The target was a beta-lactamase from Solirubrobacterales.

Target sequence: MHRFRKLLSTLALTLAVPTAAAHAAPVQRPDLERHFTAAGTTGTMVVQRSGHRPRTWVVGERSAQRFLPSSTFKIPNALLAIDRGVASGADQPYPGPNPNVLVDGAPFLPVVCEGDLTLATALANSCIPIFQRIARQVGLRTYTRELARMDYGNHDMAGAQVDRFWLDGPLAISAREQVEFLRRLERGALPVSRRAVHEVQDMLVLERDKCGVLRGKTGYVFTTAPRVGWWVGWVERGEDTYTFALNLDITRPEHPAARMTIGRAILGELGALGASC

Starting binder sequence: MRLRELAAIFQERLAEKLKENPNANKQDLAYEVKDEVMEEHFGSIEPTGDPDAIDFYDLFFKAMGYE

A model of the two together, with the target as the first chain:
């Protein structure tokens, strides 16, 4: 239970610093939990609008709870890969499927990592093996330093395995922290090159239309129970940007798709998406 | 059910989903189909108890690069 005393109460001038004004509480939207309930699951979504009327909305009770980032880590991983020169950019080639698990002499799951990929298509397909190779080239020492500089989640790398730490720990991140990180990426306020920022922002585009640009990345946490689905990103719409992070429990086959179905419904109700622009 | 048969069922259904959803994320569809196959053949997306479920689950994640 979160303990509140009174957020803006100030005694006697006190606190000499404008601390009382520093943190307006996010707006809770318990009415929007119905989207999770209708899908037969539980979860959270944080949405931060930036622009001339900034606001943060929170749906659900676990916005501060940390989970493994899973494939949402491809975002900072691609940033570091490009910034450190491990990948040349979005067009860096990665020929051939990896891994090559065979059933009756044919690749079992060819469509995710099969064929010639680039960094961009490996990210879009969420090809784990290519990003594990990148991680071995980036190195654990670099991740330890740079994730702390980025303030990415708990940035905990104690005992981490260089090619697994985003899949089975100790690195973990909350929906709130995803939004904070992605806001810095959107603004170009991360300690990486402008080129790395630009390339990764472009690789995350899911949709462009006359109303705006939707960027996102999914994740599926499969190494813990319950399994957790992520959808994180941001929407540019007019003068506003809506940065978001959603997670939900995956206990049924329809729940992976619900990450985006629920996320789009909530973004629509908050004015980030919709037909009337 | 034998691993080969489960693999064939998975691959056929994934191919169908890819044709129906050509712009979808391929990994996301693969997870969806894996969970559908698990639910339909074993009654749970979790691989507990049944050796065939464990074998199919392990095949899937090995193919995703998790080892």
């Amino acid at each position: 239970m979160h303990r509140f005393r009174k957020l803006l109460s100030t005694l006697a001038l006190t606190l000499a610093v404008p601390t009382a004004a520093a943190h307006a509480a996010p707006v809770q939207r318990p009415d929007l939990e119905r989207h999770f309930t209708a899908a037969g699951t539980t979860g959270t979504m944080v949405v931060q609008r930036s622009g001339h009327r900034p606001r943060t909305w929170v749906v659900g009770e676990r916005s501060a709870q940390r989970f493994l980032p899973s494939s949402t880590f491809k975002i900072p991983n691609a940033l570091l890969a490009i910034d450190r020169g491990v990948a040349s950019g979005a067009d860096q080639p990665y020929p051939g499927p990896n891994p090559n698990v065979l059933v009756d002499g044919a690749p079992f799951l060819p469509v995710v990592c099969e064929g010639d990929l680039t960094l961009a298509t490996a990210l879009a397909n969420s090809c784990i093996p290519i990003f594990q190779r990148i991680a071995r080239q980036v190195g654990l020492r670099t991740y330890t330093r740079e994730l702390a500089r980025m303030d990415y989640g708990n940035h905990d790398m104690a005992g981490a395995q260089v090619d697994r730490f985003w899949l089975d720990g100790p690195l973990a991140i909350s929906a709130r922290e995803q939004v904070e990180f992605l806001r810095r990426l959107e603004r170009g306020a991360l300690p990486v090159s402008r080129r790395a920022v630009h390339e990764v922002q472009d690789m995350l585009v899911l949709e462009r239309d006359k109303c705006g640009v939707l960027r996102g990345k999914t994740g599926y946490v499969f190494t813990t129970a319950p399994r957790v689905g992520w959808w994180v990103g941001w929407v540019e719409r007019g003068e506003d940007t809506y940065t978001f992070a959603l997670n939900l429990d995956i206990t049924r086959p329809e729940h992976p798709a619900a990450r985006m179905t629920i996320g789009r419904a909530i973004l629509g109700e908050l004015g980030a998406l919709g037909a009337s622009c | 059910m034998r691993l080969r048969e489960l693999a064939a069922i998975f691959q056929e259904r994934l191919a169908e989903k890819l044709k129906e959803n050509p712009n979808a994320n391929k990994q996301d569809l693969a997870y969806e189909v894996k969970d559908e196959v698990m639910e339909e053949h074993f009654g749970s997306i979790e691989p507990t108890g049944d050796p065939d479920a464990i074998d199919f689950y392990d095949l899937f994640f090995k193919a995703m690069g998790y080892e």

All structures and outcomes described here were predicted by computation, and none was measured experimentally.

The first variant, Y31S, was predicted to destabilize the complex relative to the starting design, which remained the baseline. Tyr31, in the binder's second helix, had rested against Tyr220 on a strand of the target. With serine there, the binder could not be placed reliably. Serine keeps a hydroxyl but lacks the ring, so the aromatic surface was probably what mattered.

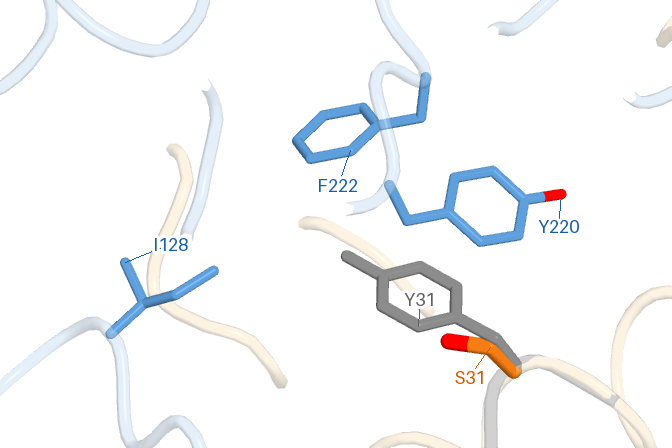
Y31S near target Ile128, Tyr220 and Phe222, with the old side chain in gray, the new one in orange and the target's residues in blue. Throughout, dashed lines are the polar contacts of just the one model drawn; a bond that most other predictions lack is treated as absent in the text.

With I45V and Y57E together, the binder was predicted to bind more tightly, and this variant became the baseline. In the binder's third helix, Tyr57 had hydrogen-bonded to target Arg227 and the backbone of Phe222, whereas Glu57 formed a salt bridge with Arg227. Binder Asp35 and Glu46 lost their own bridges to that arginine. In a binder loop, the smaller Val45 kept isoleucine's contact with target Thr251 and Pro253 and added Arg252, but drew away from Ile250 and Arg227. The gain could not be assigned to either change alone.

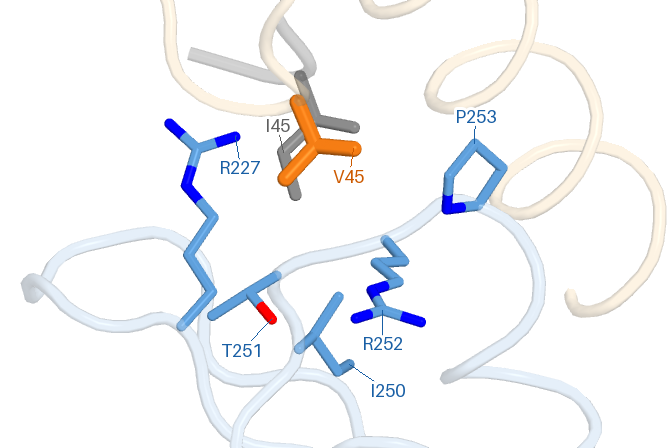
I45V with target Arg227 and the stretch from Ile250 to Pro253.

The complex formed by the binder bearing F61L was likely looser than the baseline's, so phenylalanine was kept. Both side chains reached from the third helix to target Phe222, but a branched leucine may fit that ring less well than another aromatic does. The hydrogen bond between binder Lys34 and target Tyr220 also disappeared.

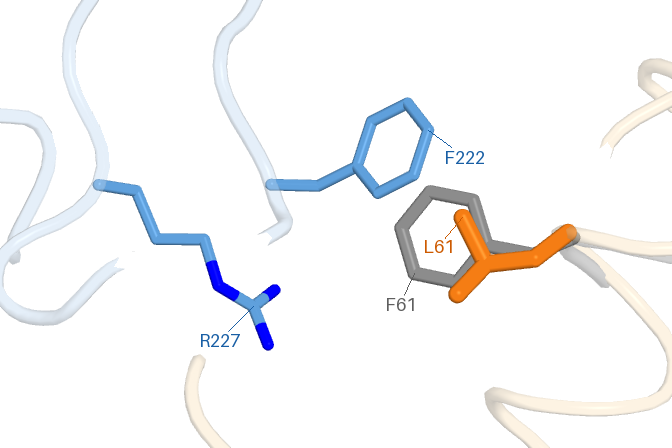
F61L with target Phe222 and Arg227.

The change E32R loosened the binder's predicted hold and was not carried forward. Glu32, in the second helix, had only grazed target Pro253. The arginine donated a hydrogen bond to that proline's backbone, while binder Ala7 lost touch with target Val103. An exposed hydrogen bond competes with water, and this one may have been too little to offset a charge reversal near an arginine-rich part of the target.

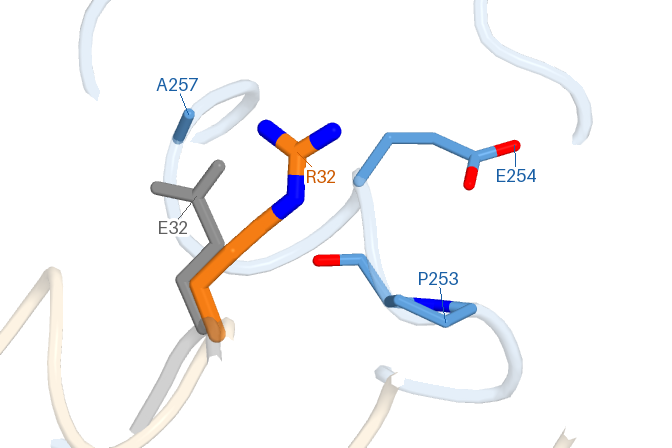
E32R with target Pro253, Glu254 and Ala257.

Upon E57A, the complex was predicted to form less readily, and Glu57 stayed. Alanine gave up the salt bridge to target Arg227 and made no lasting contact of its own. Binder Glu46 also parted from Arg227, Phe60 from target Leu109, and Lys34 from its hydrogen bond with target Tyr220. This suggested that the carboxylate contributed to the interface, although it did not show whether glutamate alone outperformed the original tyrosine.

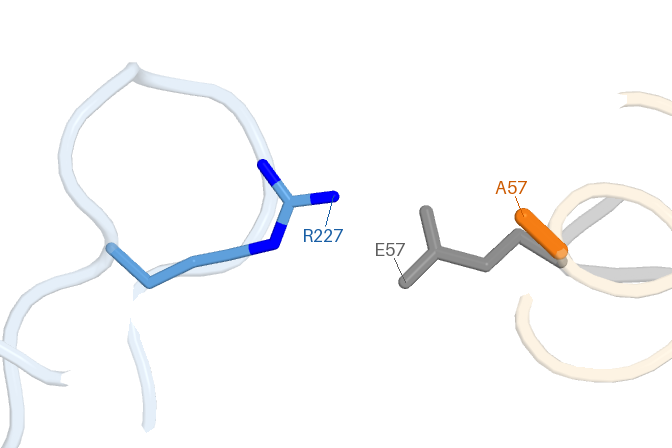
E57A with target Arg227.

K62R destabilized the modelled complex, leaving the baseline as it was. Arginine preserved both the positive charge of this third-helix position and its contact with Val101 in a target loop. The local contacts therefore offered no explanation, though the bond from binder Lys34 to target Tyr220 was again missing.

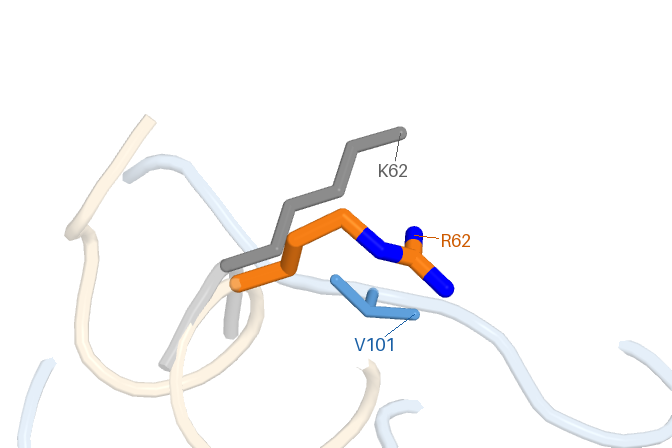
K62R with target Val101.

The Y66L variant was expected to bind more loosely than the baseline and was set aside. Near the binder's C-terminus, Tyr66 had lain against target Arg164, Leu167, Phe222 and Thr223 and hydrogen-bonded to Asp168. Leucine retained Phe222, reached Ile128 and bonded to Arg164 through its backbone, but lost the rest, and the link between binder Lys34 and target Tyr220 lapsed. This partly greasy, partly charged patch seemed better served by a broad ring with a polar tip.

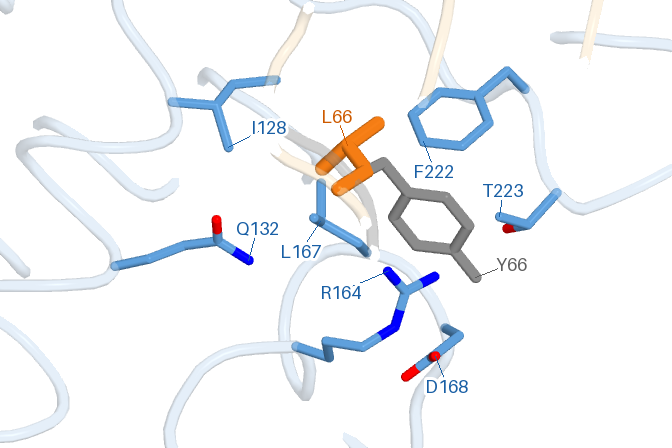
Y66L among target Ile128, Arg164, Leu167, Asp168, Phe222 and Thr223.

With E39W, the complex was likely far tighter, and this variant became the new baseline. Glu39, in the second helix, had bridged to target Arg252 in the starting design, but by this stage it only leaned on Pro253. Tryptophan lay against both residues. A large, flat indole suits a proline ring and an arginine side chain alike, which plausibly accounted for the gain. Elsewhere, binder Val45 reached target Ile250, binder Tyr66 exchanged target Thr223 for Ile128, and binder Phe60 left target Leu109.

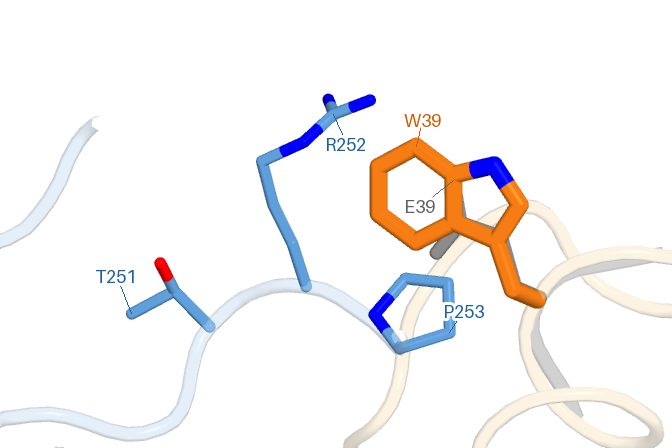
E39W with target Thr251, Arg252 and Pro253.

The effect of N25S on the binder's predicted hold was to tighten it, and the change was carried forward. Serine, in the loop preceding the second helix, kept asparagine's hydrogen bond to the backbone of target Ala124. The differences lay next door: binder Lys26 now touched target Asn125, and binder Gln27 formed a backbone-to-backbone hydrogen bond with it. The shorter side chain may have let this segment settle closer to the target.

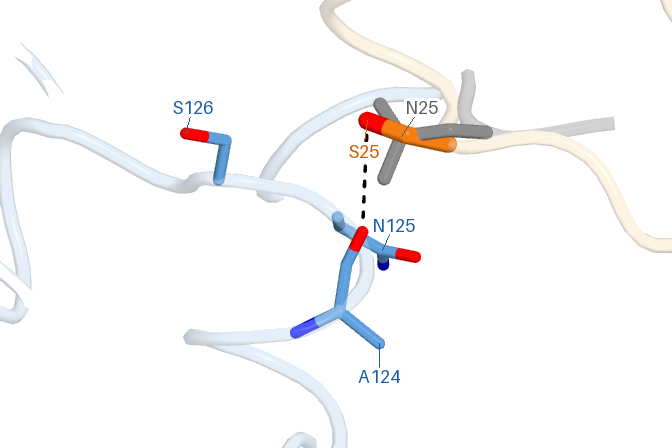
N25S with target Ala124, Asn125 and Ser126.

After A7E, the modelled complex formed less readily, so alanine was retained. From the binder's first helix, Ala7 had nestled against target Val103 and Phe108, whereas glutamate kept only Phe108. Binder Gln27 gained contact with target Val112, and binder Val45 lost target Ile250. A carboxylate is costly to strip of water, and this hydrophobic spot apparently offered nothing in return.

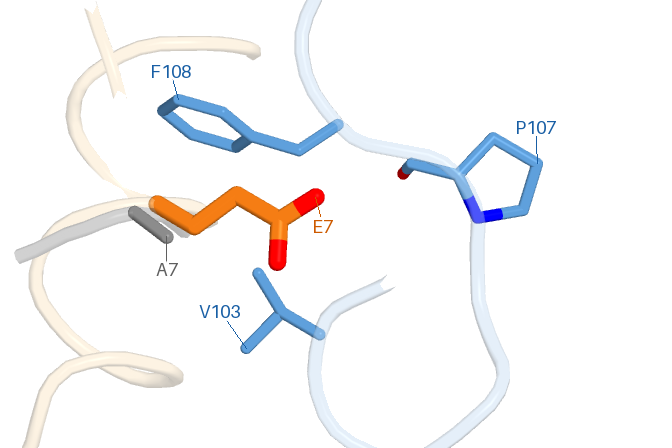
A7E with target Val103, Pro107 and Phe108.

K62M was predicted to destabilize the complex and was not adopted. Methionine touched target Val101 just as lysine had. Farther away, binder Glu32 met target Ala257, but binder Lys26 lost target Val112 and Asn125, and the backbone bond from binder Gln27 to Asn125 broke. Since both a charged and a neutral replacement had fared worse, charge alone could not explain the preference for lysine, and the Val101 contact did not explain it either.

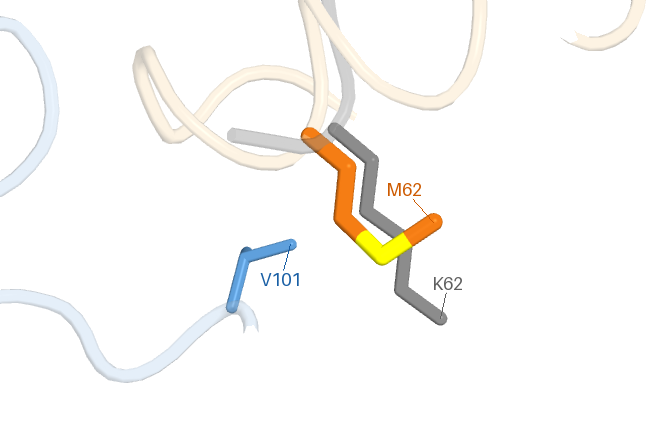
K62M with target Val101.

Carrying K26E, the binder was computed to bind more loosely, and the baseline stood. Lys26, early in the second helix, had stretched across target Val111, Val112 and Asn125, while glutamate reached only Val111. Binder Leu18 lost Val111 and binder Gln27 lost its backbone bond to Asn125, although binder Glu32 gained target Ala257. Lysine's longer hydrocarbon stem probably covered the valines better, but the charge reversal may also have contributed.

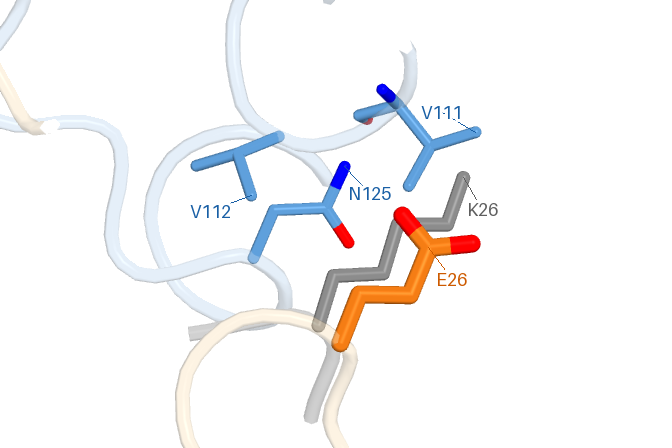
K26E with target Val111, Val112 and Asn125.

The complex with the K34W variant was likely far looser, and lysine was kept. In the second helix, Lys34 had hydrogen-bonded to target Tyr220 while sitting close to the like charge of Arg227. Tryptophan removed that potential repulsion, but it forfeited the bond and merely brushed the arginine, and binder Val45 slipped off target Ile250. The site appeared to favor a slender, flexible hydrogen-bond donor over a rigid ring.

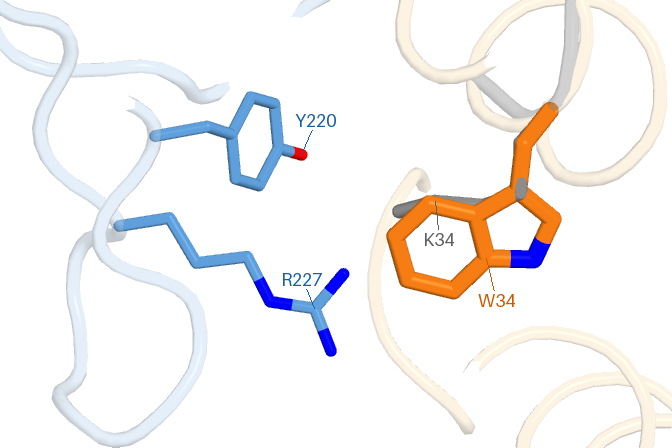
K34W with target Tyr220 and Arg227.

Made together, D35E and F61R loosened the predicted hold, and neither was retained. In the second helix, Glu35 kept aspartate's hydrogen bond to target Tyr220 and contact with Pro253, and added a salt bridge to Arg227, but no longer lay against Tyr220. Arg61 still touched target Phe222, as binder Tyr31 and Phe60 now did too. Binder Lys26, Lys34 and Val45 lost their respective links to target Asn125, Tyr220 and Ile250. Losing the ring at position 61 would be consistent with F61L, but the two changes could not be separated.

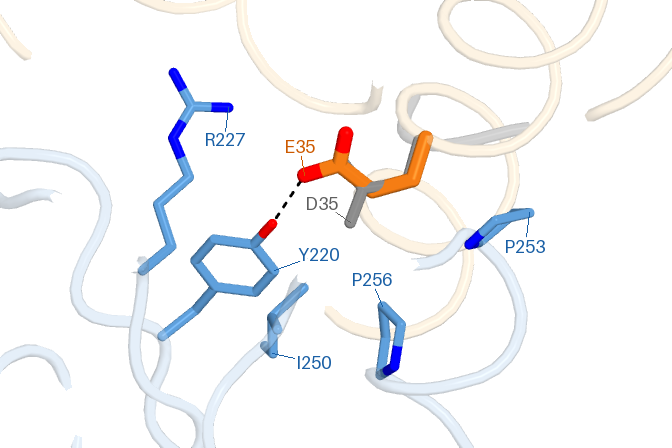
D35E with target Tyr220, Arg227, Ile250, Pro253 and Pro256.

Upon A30R, the complex was predicted to form far less readily, and the change was discarded. Ala30, in the second helix, had made only glancing contact with target Leu109 and Val112, yet the arginine variant yielded no dependable binding arrangement. There was probably too little room for a long, charged side chain beside these nonpolar residues.

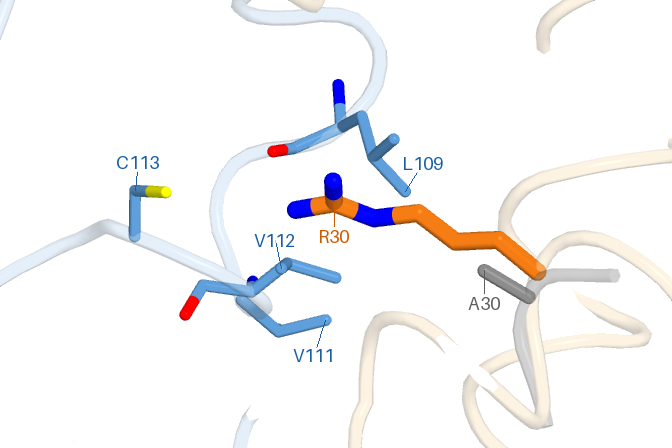
A30R, laid onto the earlier design's pose, with target Leu109, Val111, Val112 and Cys113.

The best design overall combined N25S, E39W, I45V and Y57E. It was predicted to bind far better than the starting design, with a confidently modelled interface.

Final binder sequence: MRLRELAAIFQERLAEKLKENPNASKQDLAYEVKDEVMWEHFGSVEPTGDPDAIDFEDLFFKAMGYE

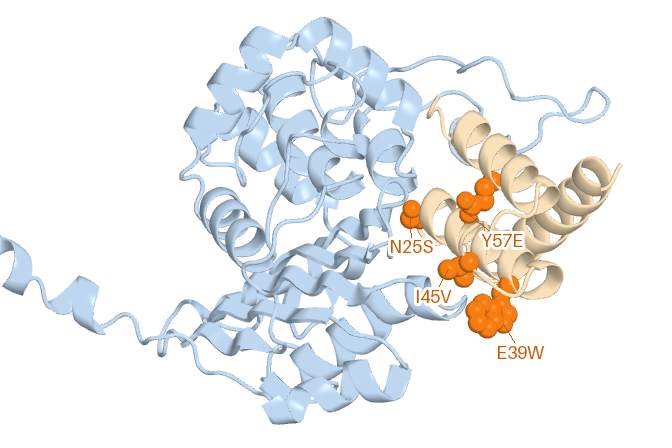
The final complex, with the target in pale blue, the binder in pale orange and the side chains that differ from the start as orange spheres.

Taken together, the predictions favored aromatic side chains at four binder positions: Trp39 against target Arg252 and Pro253, Tyr31 against Tyr220, Phe61 against Phe222, and Tyr66 between Leu167, Phe222 and the charged Arg164 and Asp168. They also favored specific polar partners, namely binder Glu57 for target Arg227, Lys34 for Tyr220, and a compact Ser25 for the backbone of Ala124, with Lys26 extending over the target's Val111 and Val112. Binder Val45 was accommodated along the target loop from Ile250 to Pro253, and lysine remained the preferred residue at binder position 62. Binder Phe10, Leu59, Ala63 and Met64 covered the hydrophobic surface around target Phe108 and Leu109, while Arg4 and Asp28 bridged to target Asp104 and Arg259, although none of these binder positions was varied.

The predictions disfavored shrinking the binder's aromatics at positions 31, 61 and 66, replacing its alanines at 7 and 30 with larger charged residues, putting tryptophan at 34, and reversing the charge at 26 or 32. A new hydrogen bond or salt bridge was not sufficient by itself, and the favored side chains were generally those that fitted their own patch of the target while preserving most neighboring contacts.